# Fitting a helical minibinder to UPF0122 protein MYPE4850

Greasy side chains and charged groups lie side by side on this largely helical site of the Malacoplasma UPF0122 protein MYPE4850. The chemical problem is to cover nonpolar surface without cutting polar groups off from water and leaving them unpaired.

Target sequence: MKELDLSQISLLIDFYGNLLTDKQLQNLIDYYFNDLSLSEIAANNNVSRTAIHDSIKKSKNELEQFENKLKFIYRFNLRKEIYKQIKDNNLLDQLLETEVEQLWKTK

Starting binder, 82 residues: KKLKKEKKKLKYEISLLMRMLLRYFFAVRPGDDEENEKVVREMQKVADELMKAVEKAKDEKELEKILEEAMKKFKKVLKKFR

The predicted pose of the binder on its target:
Amino acid sequence: MKELDLSQISLLIDFYGNLLTDKQLQNLIDYYFNDLSLSEIAANNNVSRTAIHDSIKKSKNELEQFENKLKFIYRFNLRKEIYKQIKDNNLLDQLLETEVEQLWKTK
Amino acid sequence: KKLKKEKKKLKYEISLLMRMLLRYFFAVRPGDDEENEKVVREMQKVADELMKAVEKAKDEKELEKILEEAMKKFKKVLKKFR
Repeated sequence: MKELDLSQISLLIDFYGNLLTDKQLQNLIDYYFNDLSLSEIAANNNVSRTAIHDSIKKSKNELEQFENKLKFIYRFNLRKEIYKQIKDNNLLDQLLETEVEQLWKTK
Repeated sequence: KKLKKEKKKLKYEISLLMRMLLRYFFAVRPGDDEENEKVVREMQKVADELMKAVEKAKDEKELEKILEEAMKKFKKVLKKFR
């Protein structure tokens, strides 16, 4: 079983992947979460390996720019510190549901 | 094929949901390494069961049912550790 991946790229994809095109997002998922090689992704998409490499590089840069401008990950980390102080478990559960409600659905 | 693509998508969504729930759970209820590893193992067992159901699904209607149940199943595990 693969260990839980909390890397920076996983966070970027989880928070901002829905802002990418379906092709961009699928390529990132195939590469980072499904462990497909660039060659396998290229074959599946009928394009060159270089085209997939460039697509992934461009997508990573876009994800980084989204965080630079929107700061959802930074603010998420700030909110987590506030949530640690909440003692009302029912209120806490409601707040946590708002954090994940829409992030787990793709377009 | 469309069904194969939808299965990939749902597997990703299940993993995303698990990762986000764990990120918040560990932030709010920090435990020691042994306790945290136990939580991850139990959540992964649920994720693995959901992934098997996704592979066995024969149409999009079965996939939608799996998606609707995923949040409930993960939350049920996390309740055990609160």

Each mutant is made from the working design, the best so far, and compared with it. All structures and binding effects here are model predictions, so experiments might show something different.

## 1. Tyr24His

Tyr24, in the binder's first helix, touches the target's Phe76, Lys80, Tyr83, Leu96, Glu99 and Val100, and hydrogen-bonds to Glu99. What happens when it becomes histidine?

The mutant ranks about the same, and the change is not kept. His24 retains only Tyr83 and Leu96 as partners, and binder Glu13 loses its hydrogen bond to target Thr106. Tyrosine's wider reach apparently brings little net benefit.

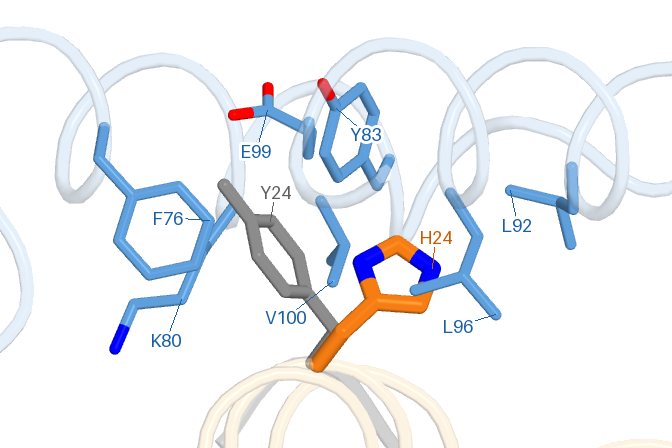
Tyr24His, with the old side chain in gray, the new one in orange, and target residues including Tyr83, Leu96 and Glu99 in blue. Throughout, dashed lines are the polar contacts of just the one model drawn; the text goes by what most predictions agree on, which may be fewer bonds.

## 2. Leu21Phe

Leu21, also in the binder's first helix, rests against target Val100. How does phenylalanine compare?

Predicted binding is essentially unchanged, so leucine stays. Phe21 meets the same valine, while contacts elsewhere lapse, including that of binder Leu16 with target Leu103. The larger ring finds no new partner, which suggests that either nonpolar side chain can cover this spot.

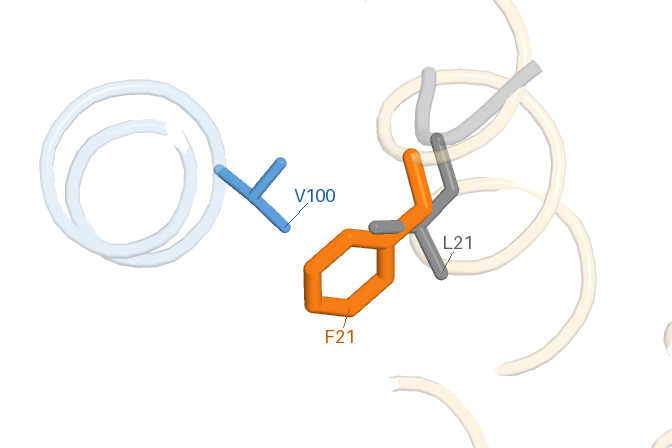
Leu21Phe beside target Val100.

## 3. Ala27Gln

Ala27, late in the binder's first helix, touches target Lys80. What does a longer, polar glutamine do here?

It leaves the ranking about level, and alanine is retained. Gln27 touches target Lys80 and Phe76 and hydrogen-bonds to the Phe76 backbone. Other contacts come and go around it. The new bond may only repay the cost of taking the amide out of water.

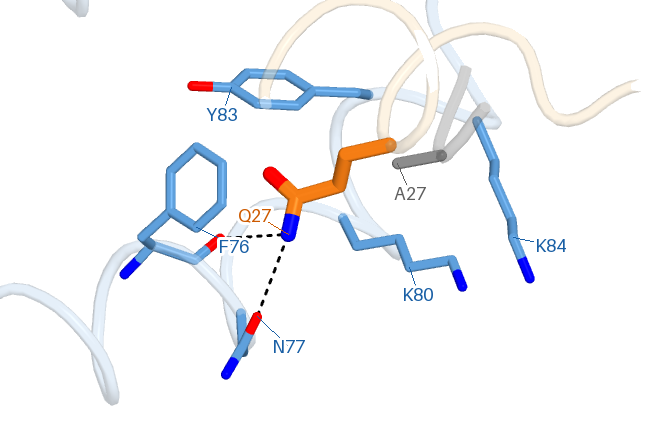
Ala27Gln with target residues including Phe76, Lys80 and Tyr83.

## 4. Arg19Tyr and Arg29His

In the binder's first helix, Arg19 forms a salt bridge with target Asp14 and touches Leu4 and Phe33. In the following loop, binder Arg29 hydrogen-bonds to target Asn89. What if they become tyrosine and histidine, respectively?

This mutant ranks far lower and is dropped. It cannot be placed reliably on the target, so there are no new contacts to read. Losing the positive charge opposite Asp14 is a plausible cause, but this mutant cannot separate the two changes.

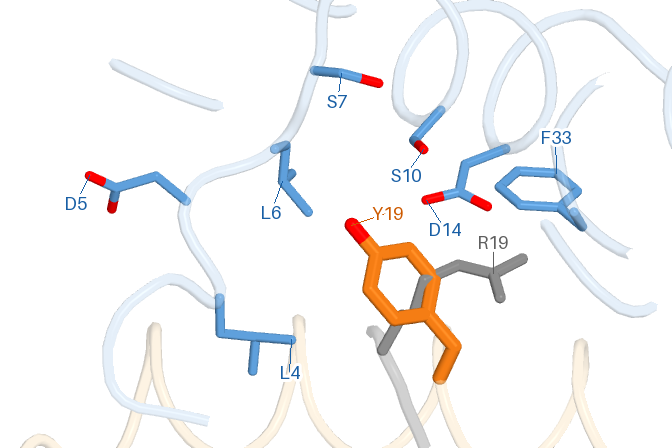
Arg19Tyr with target residues including Leu4, Asp14 and Phe33.

## 5. Tyr24Ala

Binder Tyr24 still spans the target patch around Phe76, Tyr83, Leu96 and Val100, with its hydrogen bond to Glu99. What follows from cutting it back to alanine?

The modelled interaction gets much stronger, and this mutant becomes the working design. Ala24 only grazes target Phe76, Leu96, Glu99 and Val100, and the binder shifts. Its Ala27 now reaches target Phe76 and Tyr83, and its Arg23 lies against target Asp14, although some contacts earlier in the helix are lost.

Since histidine made no difference, a ring of either size may prop the helix away from a better fit. A residue with many contacts can still be in the way.

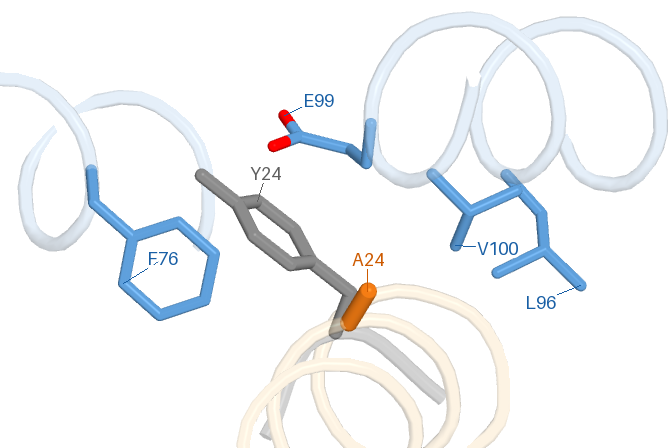
Tyr24Ala, with the old binder laid onto the new pose, beside target Phe76, Leu96, Glu99 and Val100.

## 6. Ala27Val

Binder Ala27 now sits among the target's Phe76, Lys80 and Tyr83. How does valine fare in its place?

Valine is predicted to diminish binding greatly, so alanine stays. The binder moves, leaving Val27 against target Lys80 and Lys84. Binder Arg23 loses close packing with target Asp14 and Phe76, and binder Val28 parts from target Tyr83.

Valine branches right beside the backbone and probably crowds this spot. Glutamine, tolerated before the Tyr24Ala change, is longer but can bend away.

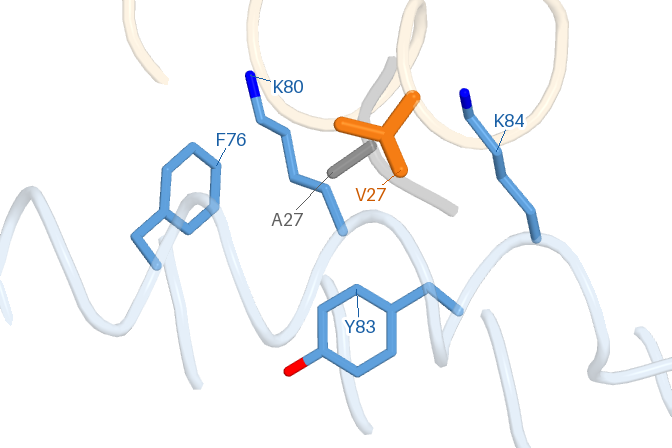
Ala27Val with target Phe76, Lys80, Tyr83 and Lys84.

## 7. Lys75Ser

From the binder's third helix, Lys75 makes a salt bridge with target Glu97. What is the effect of serine here?

The change is expected to hurt badly and is discarded. Ser75 has no lasting contact with the target. Short and uncharged, it cannot replace lysine's pairing with the carboxylate, which is the likely reason for the drop.

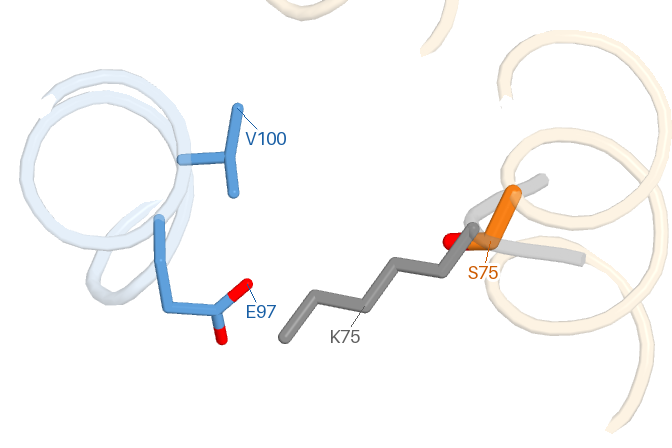
Lys75Ser with target Glu97 and Val100.

## 8. Lys9Arg

In the working design, Lys9 of the first helix forms a salt bridge with target Asp22. Does arginine, with the same charge, behave any differently?

It ranks higher, and Lys9Arg is carried forward with Tyr24Ala. Arg9 keeps the salt bridge, lies along target Leu25 and Ile29, and hydrogen-bonds to Gln26. Its greater reach and broad guanidinium group probably let it serve polar and nonpolar neighbors at once.

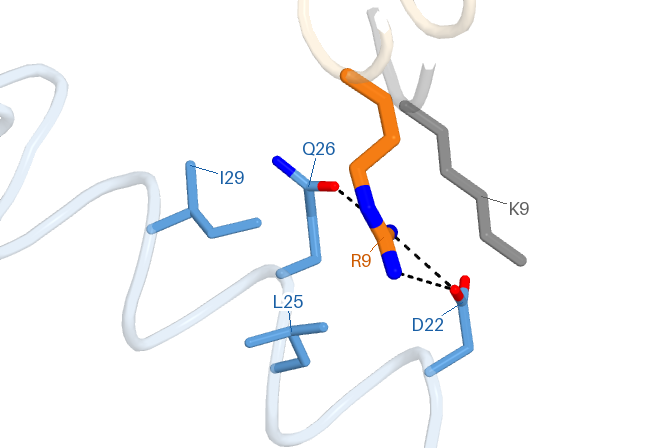
Lys9Arg with target Asp22, Leu25, Gln26 and Ile29.

## 9. Lys75Asn

Binder Lys75 remains paired with target Glu97. What happens with asparagine at this position?

The modelled interaction gets weaker, and lysine is kept. Asn75 makes no consistent target contact, although binder Phe25 and Arg82 now touch target Leu96. Together with the serine result, this suggests that polarity is not enough without length and positive charge.

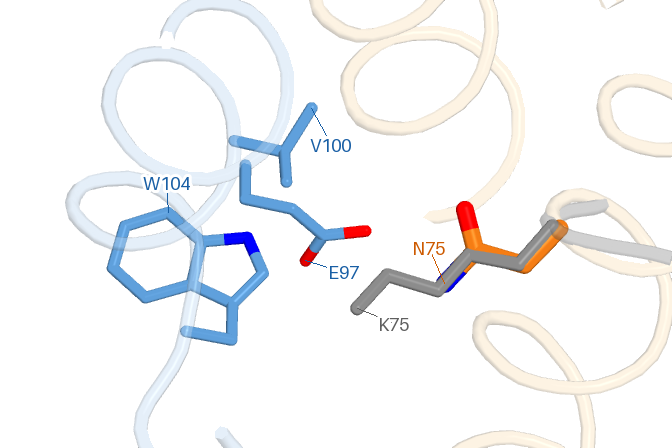
Lys75Asn with target Glu97, Val100 and Trp104.

## 10. Leu21Lys

Binder Leu21 now lies against both Val100 and Leu103 of the target. How does a change to lysine turn out?

The mutant ranks much lower and is set aside. Lys21 touches Val100 but not Leu103, and the salt bridge from binder Lys75 to target Glu97 disappears. Because bulky phenylalanine was tolerated earlier, the likely trouble is a charge placed against nonpolar surface.

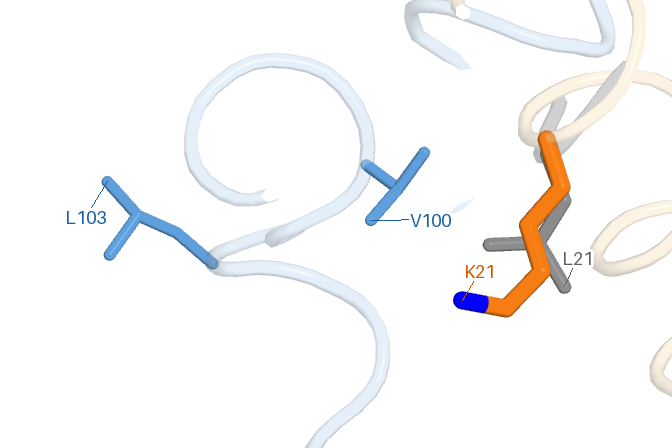
Leu21Lys beside target Val100 and Leu103.

## 11. Arg19Trp

Binder Arg19 now engages the target through its salt bridge with Asp14. What does tryptophan's broad ring system do there?

A large loss of binding is predicted, and arginine stays. No dependable bound arrangement emerges. Tryptophan offers ample surface but no charge to pair with Asp14, and its bulk could also be hard to accommodate.

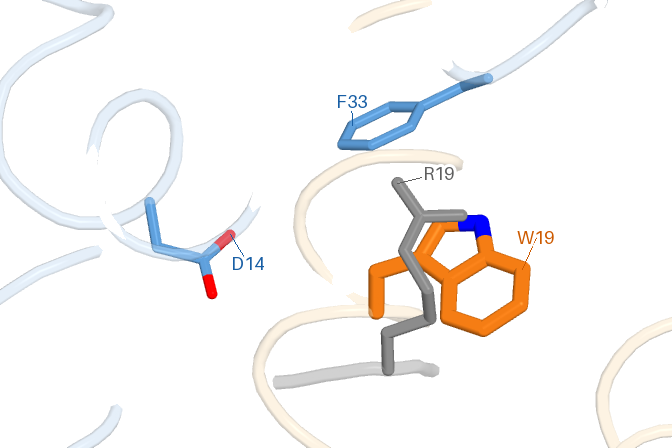
Arg19Trp with target Asp14 and Phe33.

## 12. Arg19Ser

What if binder Arg19, still paired with target Asp14, becomes a small, polar serine instead?

Serine also ranks far lower and is not kept. Again the binder's placement is uncertain. With both large and small neutral replacements faring so poorly, the missing salt bridge is a better explanation than crowding.

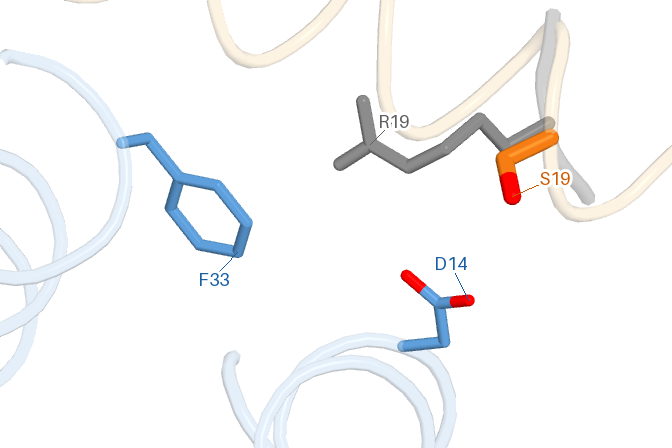
Arg19Ser with target Asp14 and Phe33.

## 13. Tyr12Leu and Met71Trp

Tyr12 in the binder's first helix covers target Ile29 and Phe33, while Met71 in its third helix meets target Trp104. What comes of changing them to leucine and tryptophan, respectively?

Together they are expected to hurt severely, and neither is adopted. The binder repositions, with Leu12 against target Asp22, Leu25 and Gln26, and Trp71 against target Val100, Glu101 and Trp104. Binder Arg9 loses its hold on target Leu25, Gln26 and Ile29. That disruption may explain the result, but either change could be responsible.

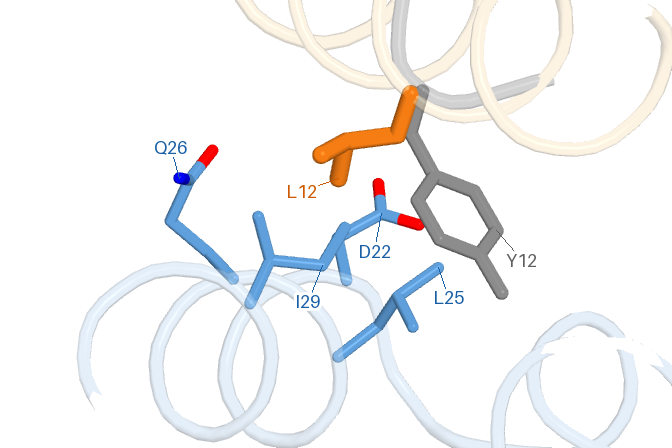
Tyr12Leu, with the old binder laid onto the new pose, beside target Asp22, Leu25, Gln26 and Ile29.

## 14. Met20Arg and Phe25Ala

In the binder's first helix, Met20 contacts target Asp14, Phe15 and Leu103, whereas binder Phe25 just brushes target Leu96. How do arginine at 20 and alanine at 25 fare together?

The pair is predicted to diminish binding, so the working design stands. Arg20 keeps only Leu103, and Ala25 remains at the fringe of Leu96. Binder Leu21 also loses target Leu103, and binder Ala27 loses target Tyr83. Arginine may suit this partly greasy patch less well than methionine, though removing the Phe25 ring could contribute too.

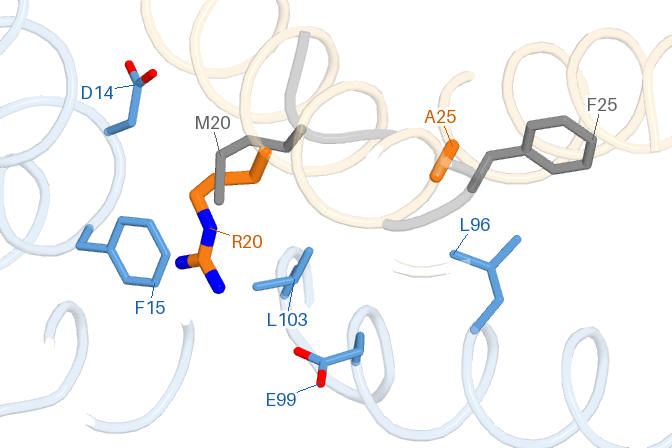
Met20Arg and Phe25Ala with target residues including Asp14, Phe15, Leu96 and Leu103.

## 15. Val28Asn and Lys75Ala

Val28, at the end of the binder's first helix, touches target Tyr83 and Leu96, and binder Lys75 pairs with target Glu97. What results from asparagine at 28 and alanine at 75?

The mutant ranks far lower and is discarded, with no trustworthy model of the complex. Alanine cannot form the salt bridge, in keeping with the other losses at position 75. A polar amide may also sit poorly on valine's nonpolar patch, but its share is unknown.

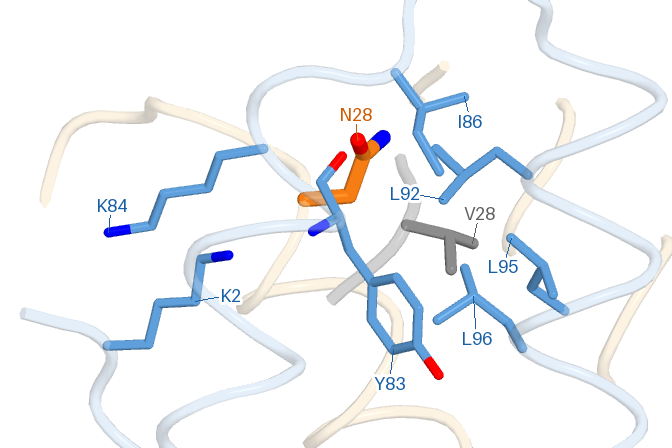
Val28Asn with target residues including Tyr83, Leu92 and Leu96.

## 16. Arg29Tyr and Asn36Glu

The binder's loop residue Arg29 now touches target Asn89 and forms a salt bridge with Asp93. Asn36, in the binder's second helix, has no regular target partner. What happens when they become tyrosine and glutamate, respectively?

The combination is predicted to boost binding, and both changes are kept. Tyr29 lies against target Leu92 and Leu96 and hydrogen-bonds to Asp93, while Glu36 still has no regular partner. Tyrosine plausibly helps by covering the leucines while keeping a polar link to the aspartate, but no mutant isolates either change.

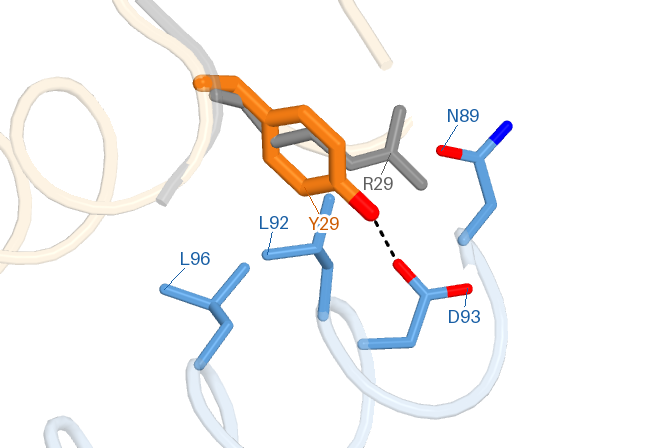
Arg29Tyr with target Asn89, Leu92, Asp93 and Leu96.

## The resulting design

The best design overall is mutant 16, carrying Lys9Arg, Tyr24Ala, Arg29Tyr and Asn36Glu. It ranks far higher than the start, and its interface is predicted with confidence.

Final sequence: KKLKKEKKRLKYEISLLMRMLLRAFFAVYPGDDEEEEKVVREMQKVADELMKAVEKAKDEKELEKILEEAMKKFKKVLKKFR

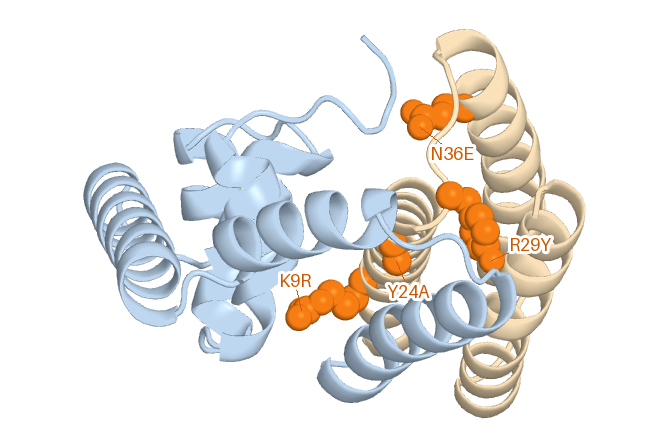
The whole final complex, with the target in pale blue, the binder in pale orange, and side chains that differ from the start as orange spheres.

## What this target wants from a binder

The predictions favor long, positive side chains facing the target's acids: binder Arg19 at Asp14, binder Lys75 at Glu97, and binder Arg9 at Asp22, where arginine outranks lysine. Binder Arg23 and Arg82 also pair with target Asp14 and Asp93, respectively, though neither was varied.

Between these charges, the models favor nonpolar cover, most clearly leucine or phenylalanine at binder position 21 over target Val100. Binder Tyr12, Met20, Val28 and Met71 look worth keeping, and Tyr29 appears to suit target Leu92, Asp93 and Leu96, but that evidence comes from paired changes. Alanine is favored at binder position 24 and suffices at 27.

On the binder, the predictions argue against a ring at 24, valine at 27, lysine at 21, and neutral replacements at 19 or 75.